# Editing a minibinder against a dinitrogenase iron-molybdenum cofactor biosynthesis protein

The target is a bacterial dinitrogenase iron-molybdenum cofactor biosynthesis domain-containing protein.

Target sequence: MRVAITTWENRISPVADSAREMLVVDLGGGRILRSRHEHFEDESLFERAGKLAEWTVETFICGAISEFYSGLVEGYGIRLIPFVHGEIDEVLNAFMHNSLAGPPCDGRDYQPGARGLIQ

Starting binder: MSISEEIEKIKERMLELKKKQGGKFTKEEKSEIKKELWEILEKTNDPEDVKSVQQLMLEIKFN

All structures and outcomes here are computed predictions, so real binding may differ.

## Round 1: V50M and Q55M

V50M with Q55M lowers predicted affinity. On binder helix 3, Val50 grazes target Phe83 and His85, while Gln55 rests against Phe83. The double methionine variant cannot be placed reliably on the target, leaving each edit's share unknown.

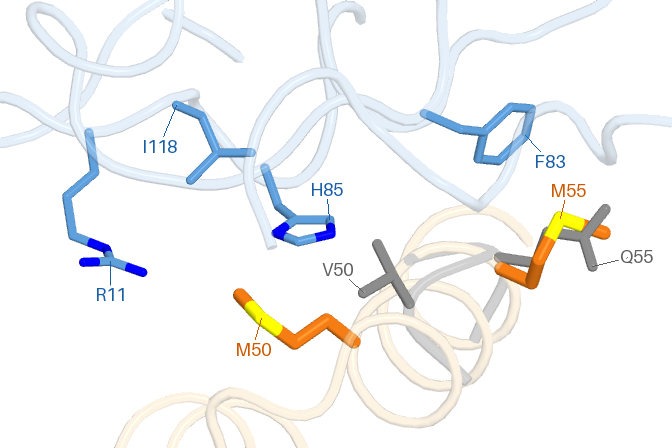
Q55M and V50M near target Phe83 and His85, with old side chains gray, new ones orange and target residues blue. The close-ups each come from a single predicted structure, whose polar contacts are dashed; the discussion ignores those that don't recur across predictions.

## Round 2: P47M and Q54R

With P47M and Q54R, predicted affinity falls. Binder Pro47 has no steady partner, but Gln54 nestles among target Pro14, Gly63, Ala64 and Phe83 and hydrogen-bonds to the Val84 backbone. No dependable pose emerges, perhaps because a long, charged arginine cannot fit where the neutral amide does.

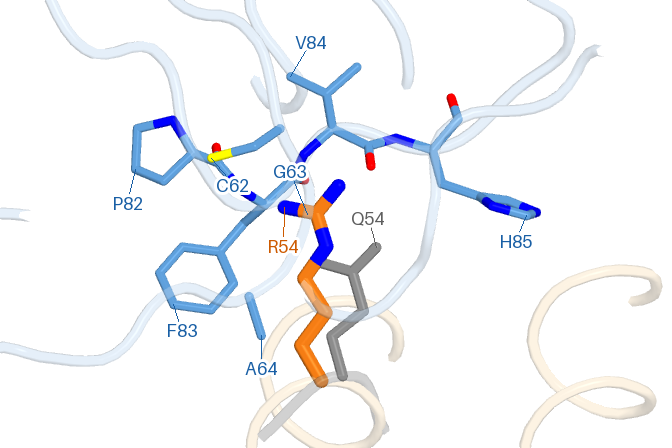
Q54R overlaid on the earlier pose, beside target Gly63, Ala64 and Val84.

## Round 3: P47V and Q54Y

P47V plus Q54Y also gives lower predicted affinity, with an uncertain binding position. Tyrosine can form hydrogen bonds, but its rigid ring probably cannot reproduce binder Gln54's approach to the target backbone. The valine may contribute too.

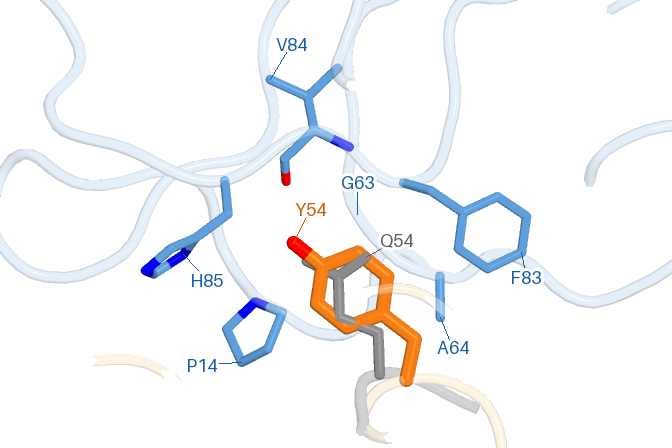
Q54Y overlaid on the earlier pose, beside target Pro14, Phe83 and Val84.

## Round 4: L41N and Q54M

Pairing L41N with Q54M reduces predicted affinity. Leu41, on binder helix 2, meets target His85 through packing and a backbone hydrogen bond. The new contacts are unresolved, but asparagine offers less nonpolar surface, and methionine lacks glutamine's hydrogen-bonding amide.

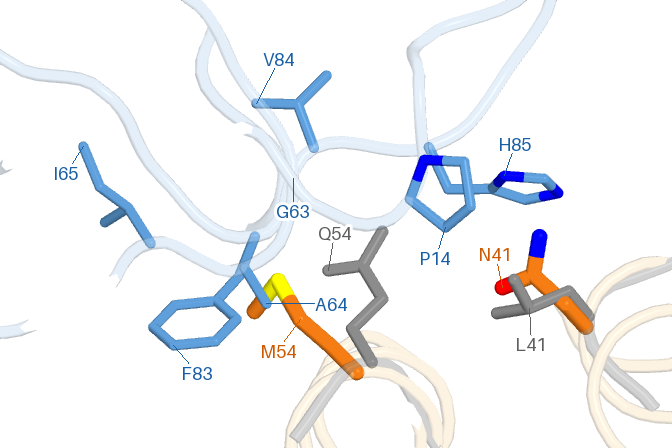
Q54M and L41N overlaid on the earlier pose, near target Val84 and His85.

## Round 5: N45M and P47I

After N45M and P47I, predicted affinity is lower. Neither the binder's loop residue Asn45 nor Pro47 touches the target consistently, so contacts do not explain why the variant lacks a convincing pose.

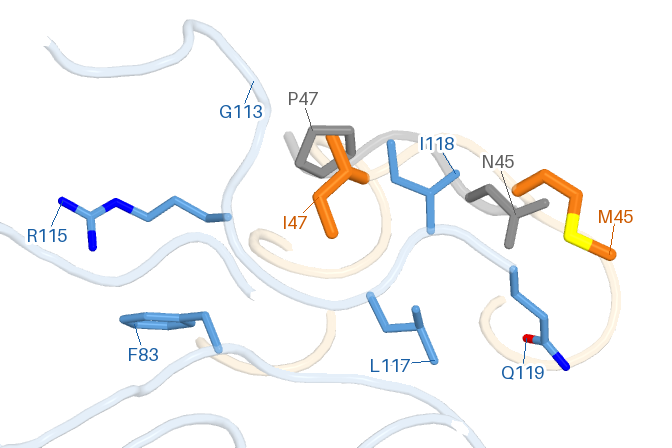
P47I and N45M near target Arg115, Ile118 and Gln119.

## Round 6: W38Y and V50A

W38Y and V50A together lower predicted affinity. Trp38, on binder helix 2, lies against target Trp8 and Pro14. Both edits shrink side chains and may remove useful packing, although the variant's placement is too uncertain to confirm this.

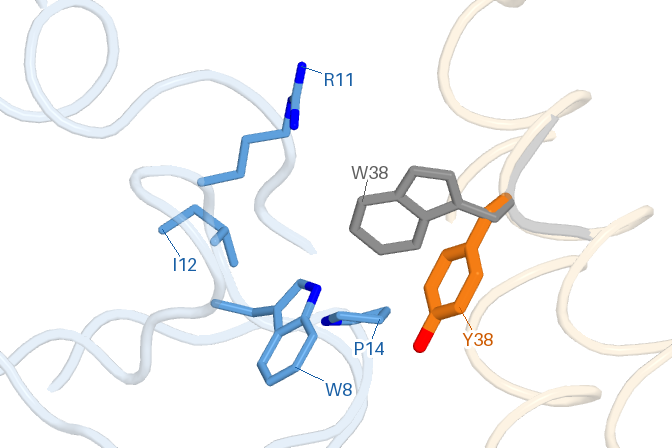
W38Y overlaid on the earlier pose, beside target Trp8 and Pro14.

## Round 7: E42D and K61Y

E42D with K61Y makes predicted affinity much higher. The binder's shorter Asp42 keeps the salt bridge that Glu42 makes with target Arg11. On helix 3, Lys61 contacts only target Ser18, whereas Tyr61 covers both Asp17 and Ser18.

A broad ring plausibly suits this helical patch better than a flexible lysine, and aspartate may hold its bridge with less motion. Neither edit is tested alone, and both are carried forward.

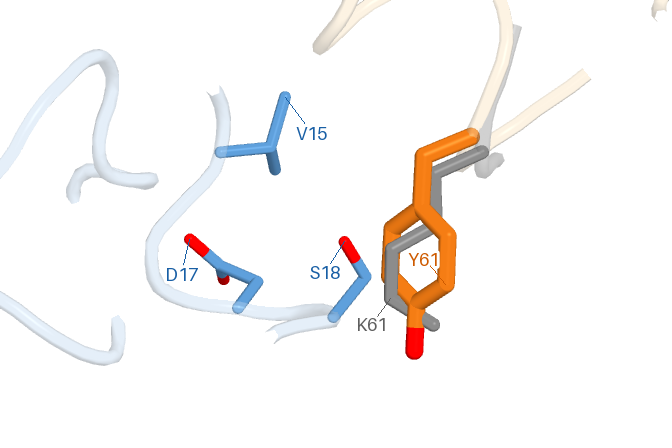
K61Y beside target Val15, Asp17 and Ser18.

## Round 8: L41F and Q54L

L41F and Q54L leave predicted affinity far lower than in the best design so far. There, binder Gln54 hydrogen-bonds to the backbones of both target Ala64 and Val84, which leucine's side chain cannot do. Phenylalanine may also crowd target His85, but no trustworthy pose is available to check.

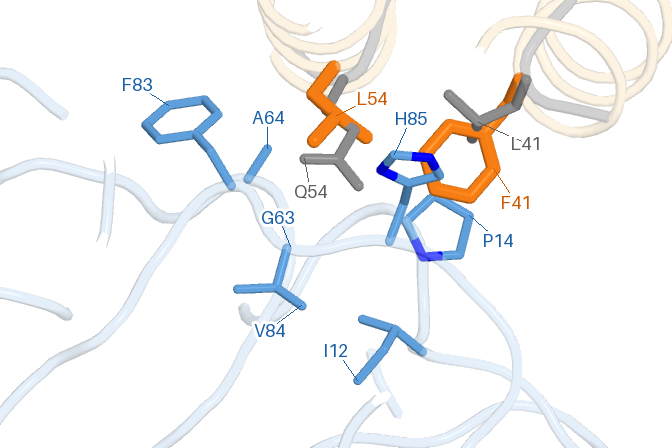
Q54L and L41F near target Ala64, Val84 and His85.

## Round 9: N45T and M57Q

With N45T and M57Q, predicted affinity drops sharply. Binder Asn45 only brushes target Gln119, while Met57 leans on target Pro14. The variant has no clear placement; one possibility is that polar glutamine is a poor partner for proline's nonpolar ring.

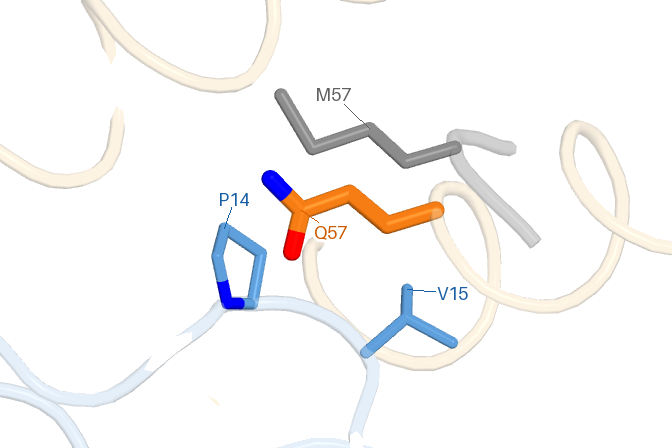
M57Q beside target Pro14 and Val15.

## Round 10: W38F and D46Q

Combining W38F and D46Q lowers predicted affinity. Binder Trp38 spans target Trp8, Arg11 and Pro14, but Phe38 retains only Pro14. The pose shifts, bringing binder Leu58 against target Asp17. Loop position 46 has no steady contact before or after, so the smaller ring seems the likelier cause.

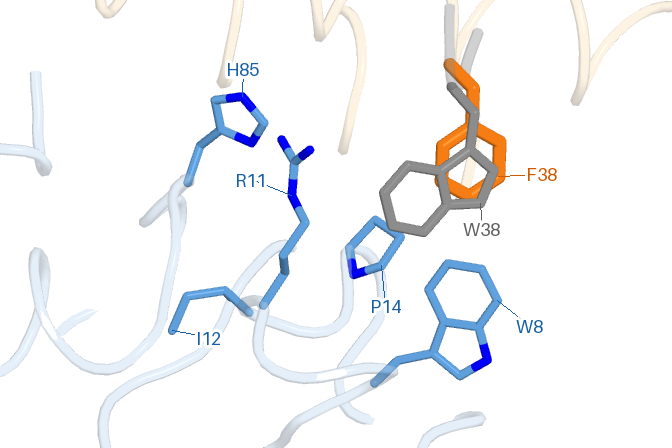
W38F beside target Trp8, Arg11 and Pro14.

## Round 11: Q55F and F62R

For Q55F with F62R, predicted affinity is lower. Binder Gln55 sits against target Phe83, whereas Phe55 merely skims it and Ala64. Binder Phe62 contacts target Asp17 and Ser66, but Arg62 only grazes Ser66 and gains no salt bridge with Asp17. Looser packing at either site could explain the loss.

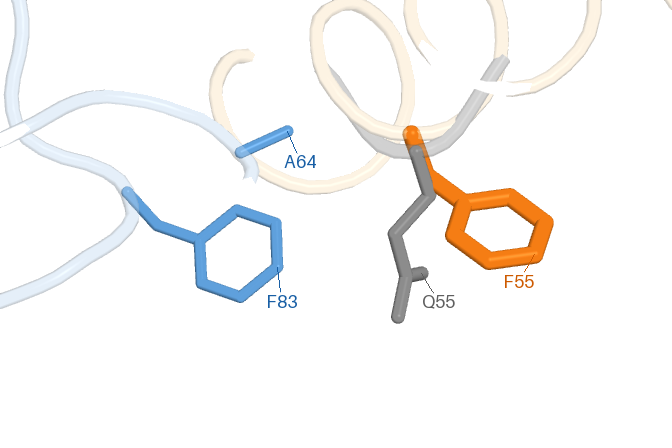
Q55F beside target Ala64 and Phe83.

## Round 12: L41W and D42A

L41W plus D42A gives much lower predicted affinity and no reliable complex. Alanine removes the binder's charged partner for target Arg11, and tryptophan may be too bulky for Leu41's place against target His85. Either could be responsible.

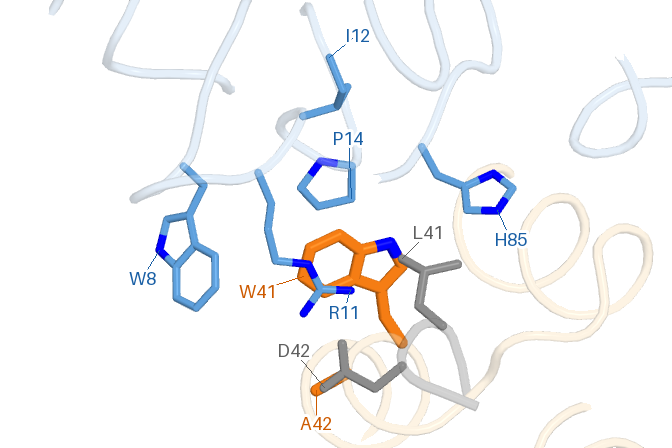
L41W and D42A near target Arg11 and His85.

## Round 13: N45D and L58H

N45D and L58H send predicted affinity far lower. Binder Leu58 fits against the target's nonpolar Val15, Ala64 and Ile65. His58 trades Ile65 for Ser66, while binder Val50 loses its packing against target His85, and Gln54 against Ala64. Asp45 makes only glancing contacts with target Arg115, Ile118 and Gln119. The polar histidine probably suits this patch poorly and unsettles its helix.

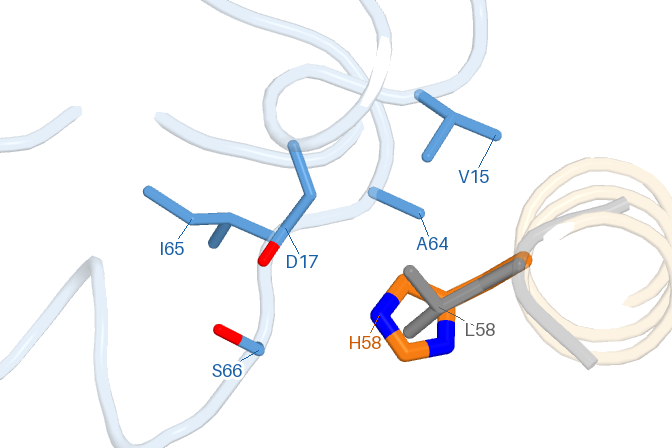
L58H among target Val15, Ala64, Ile65 and Ser66.

## Round 14: L58V and Y61H

With L58V and Y61H, predicted affinity falls steeply, and the binding position becomes uncertain. Valine may fall short of target Val15, Ala64 and Ile65, and it favors helices less than leucine does. Histidine offers target Asp17 and Ser18 a smaller ring than tyrosine.

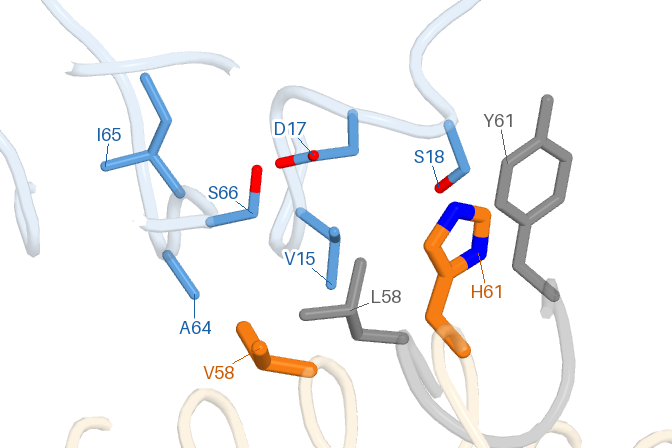
L58V and Y61H near target Val15, Asp17, Ser18 and Ile65.

## Round 15: P47V and K51E

P47V alongside K51E lowers predicted affinity. Binder Pro47 contacts target Gln119, while Val47 meets Arg115 and Ile118 instead. Binder position 51 stays against target Phe83 despite the charge reversal. These contacts offer no clear explanation.

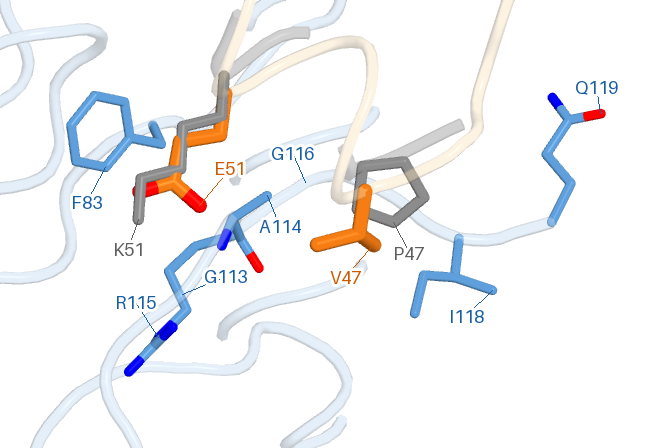
P47V and K51E near target Phe83, Arg115, Ile118 and Gln119.

## Round 16: F25L and Q55M

F25L and Q55M yield much higher predicted affinity. Binder loop position 25 has no steady target contact with either residue. Met55, like Gln55, lies against target Phe83, and its flexible, nonpolar side chain may match that aromatic face better.

An indirect effect of Leu25 remains possible, and both edits are carried forward. Q55M also appears in round 1, which suggests that the loss there reflects V50M or the different background.

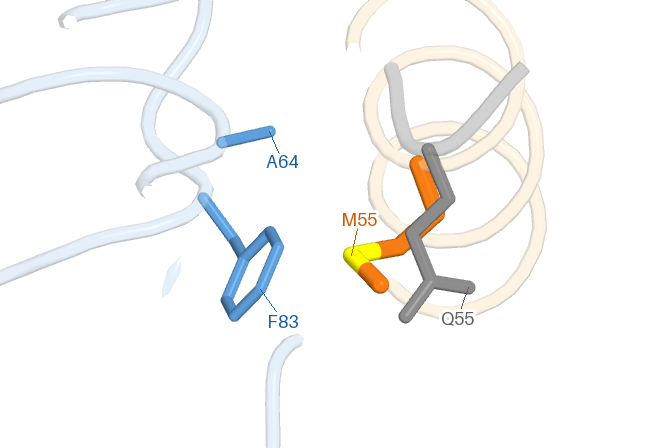
Q55M beside target Ala64 and Phe83.

## Round 17: V50L and L58I

V50L with L58I puts predicted affinity far below the best design so far. Binder Val50 rests against target His85, and Leu58 against Val15, Asp17, Ala64 and Ile65. Both replacements remain hydrophobic, yet no dependable pose results, suggesting that exact shape matters at one or both sites.

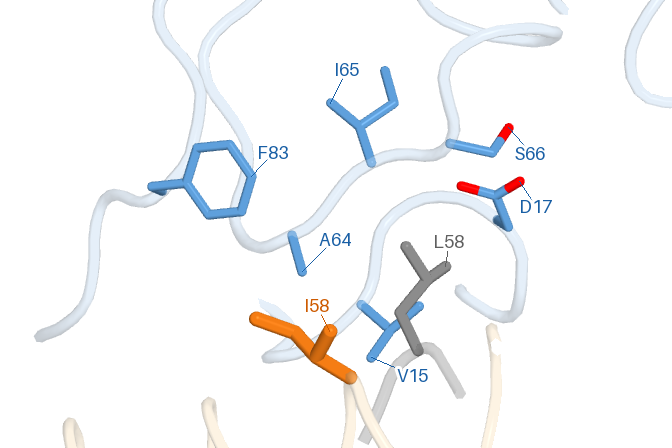
L58I among target Val15, Asp17, Ala64 and Ile65.

## The final design and what the target wants

The best design overall comes from round 16. It carries F25L, E42D, Q55M and K61Y, with a confidently modelled interface and much higher predicted affinity than the start.

Final binder: MSISEEIEKIKERMLELKKKQGGKLTKEEKSEIKKELWEILDKTNDPEDVKSVQMLMLEIYFN

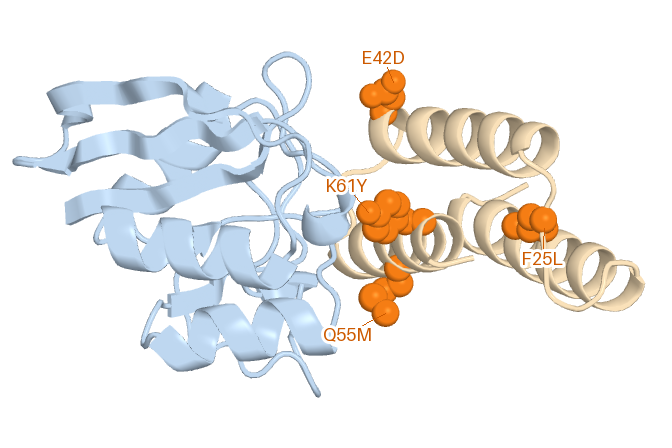
The final complex, with the target pale blue, the binder pale orange and the side chains changed by F25L, E42D, Q55M and K61Y as orange spheres.

Because every round pairs edits, preferences at single positions are inferences. On binder helix 3, the predictions favor Gln54 for hydrogen bonds to the target's Ala64 and Val84 backbone, and Leu58 for the nonpolar patch around Val15 and Ile65. Around them, they favor compact Val50 at target His85, flexible Met55 and Met57 at Phe83 and Pro14 respectively, and aromatic Tyr61 and Phe62 near Asp17. On helix 2, they favor the large Trp38 ring across target Trp8, Arg11 and Pro14, Leu41 at His85, and acidic Asp42 opposite Arg11.

Predicted affinity is lower in variants that replace binder Gln54, shrink Trp38, remove the charge at 42, or put polar residues at 41, 57, 58 or 62. Even conservative swaps at Val50 and Leu58 accompany losses, so the predictions favor preserving side-chain shape as well as chemistry.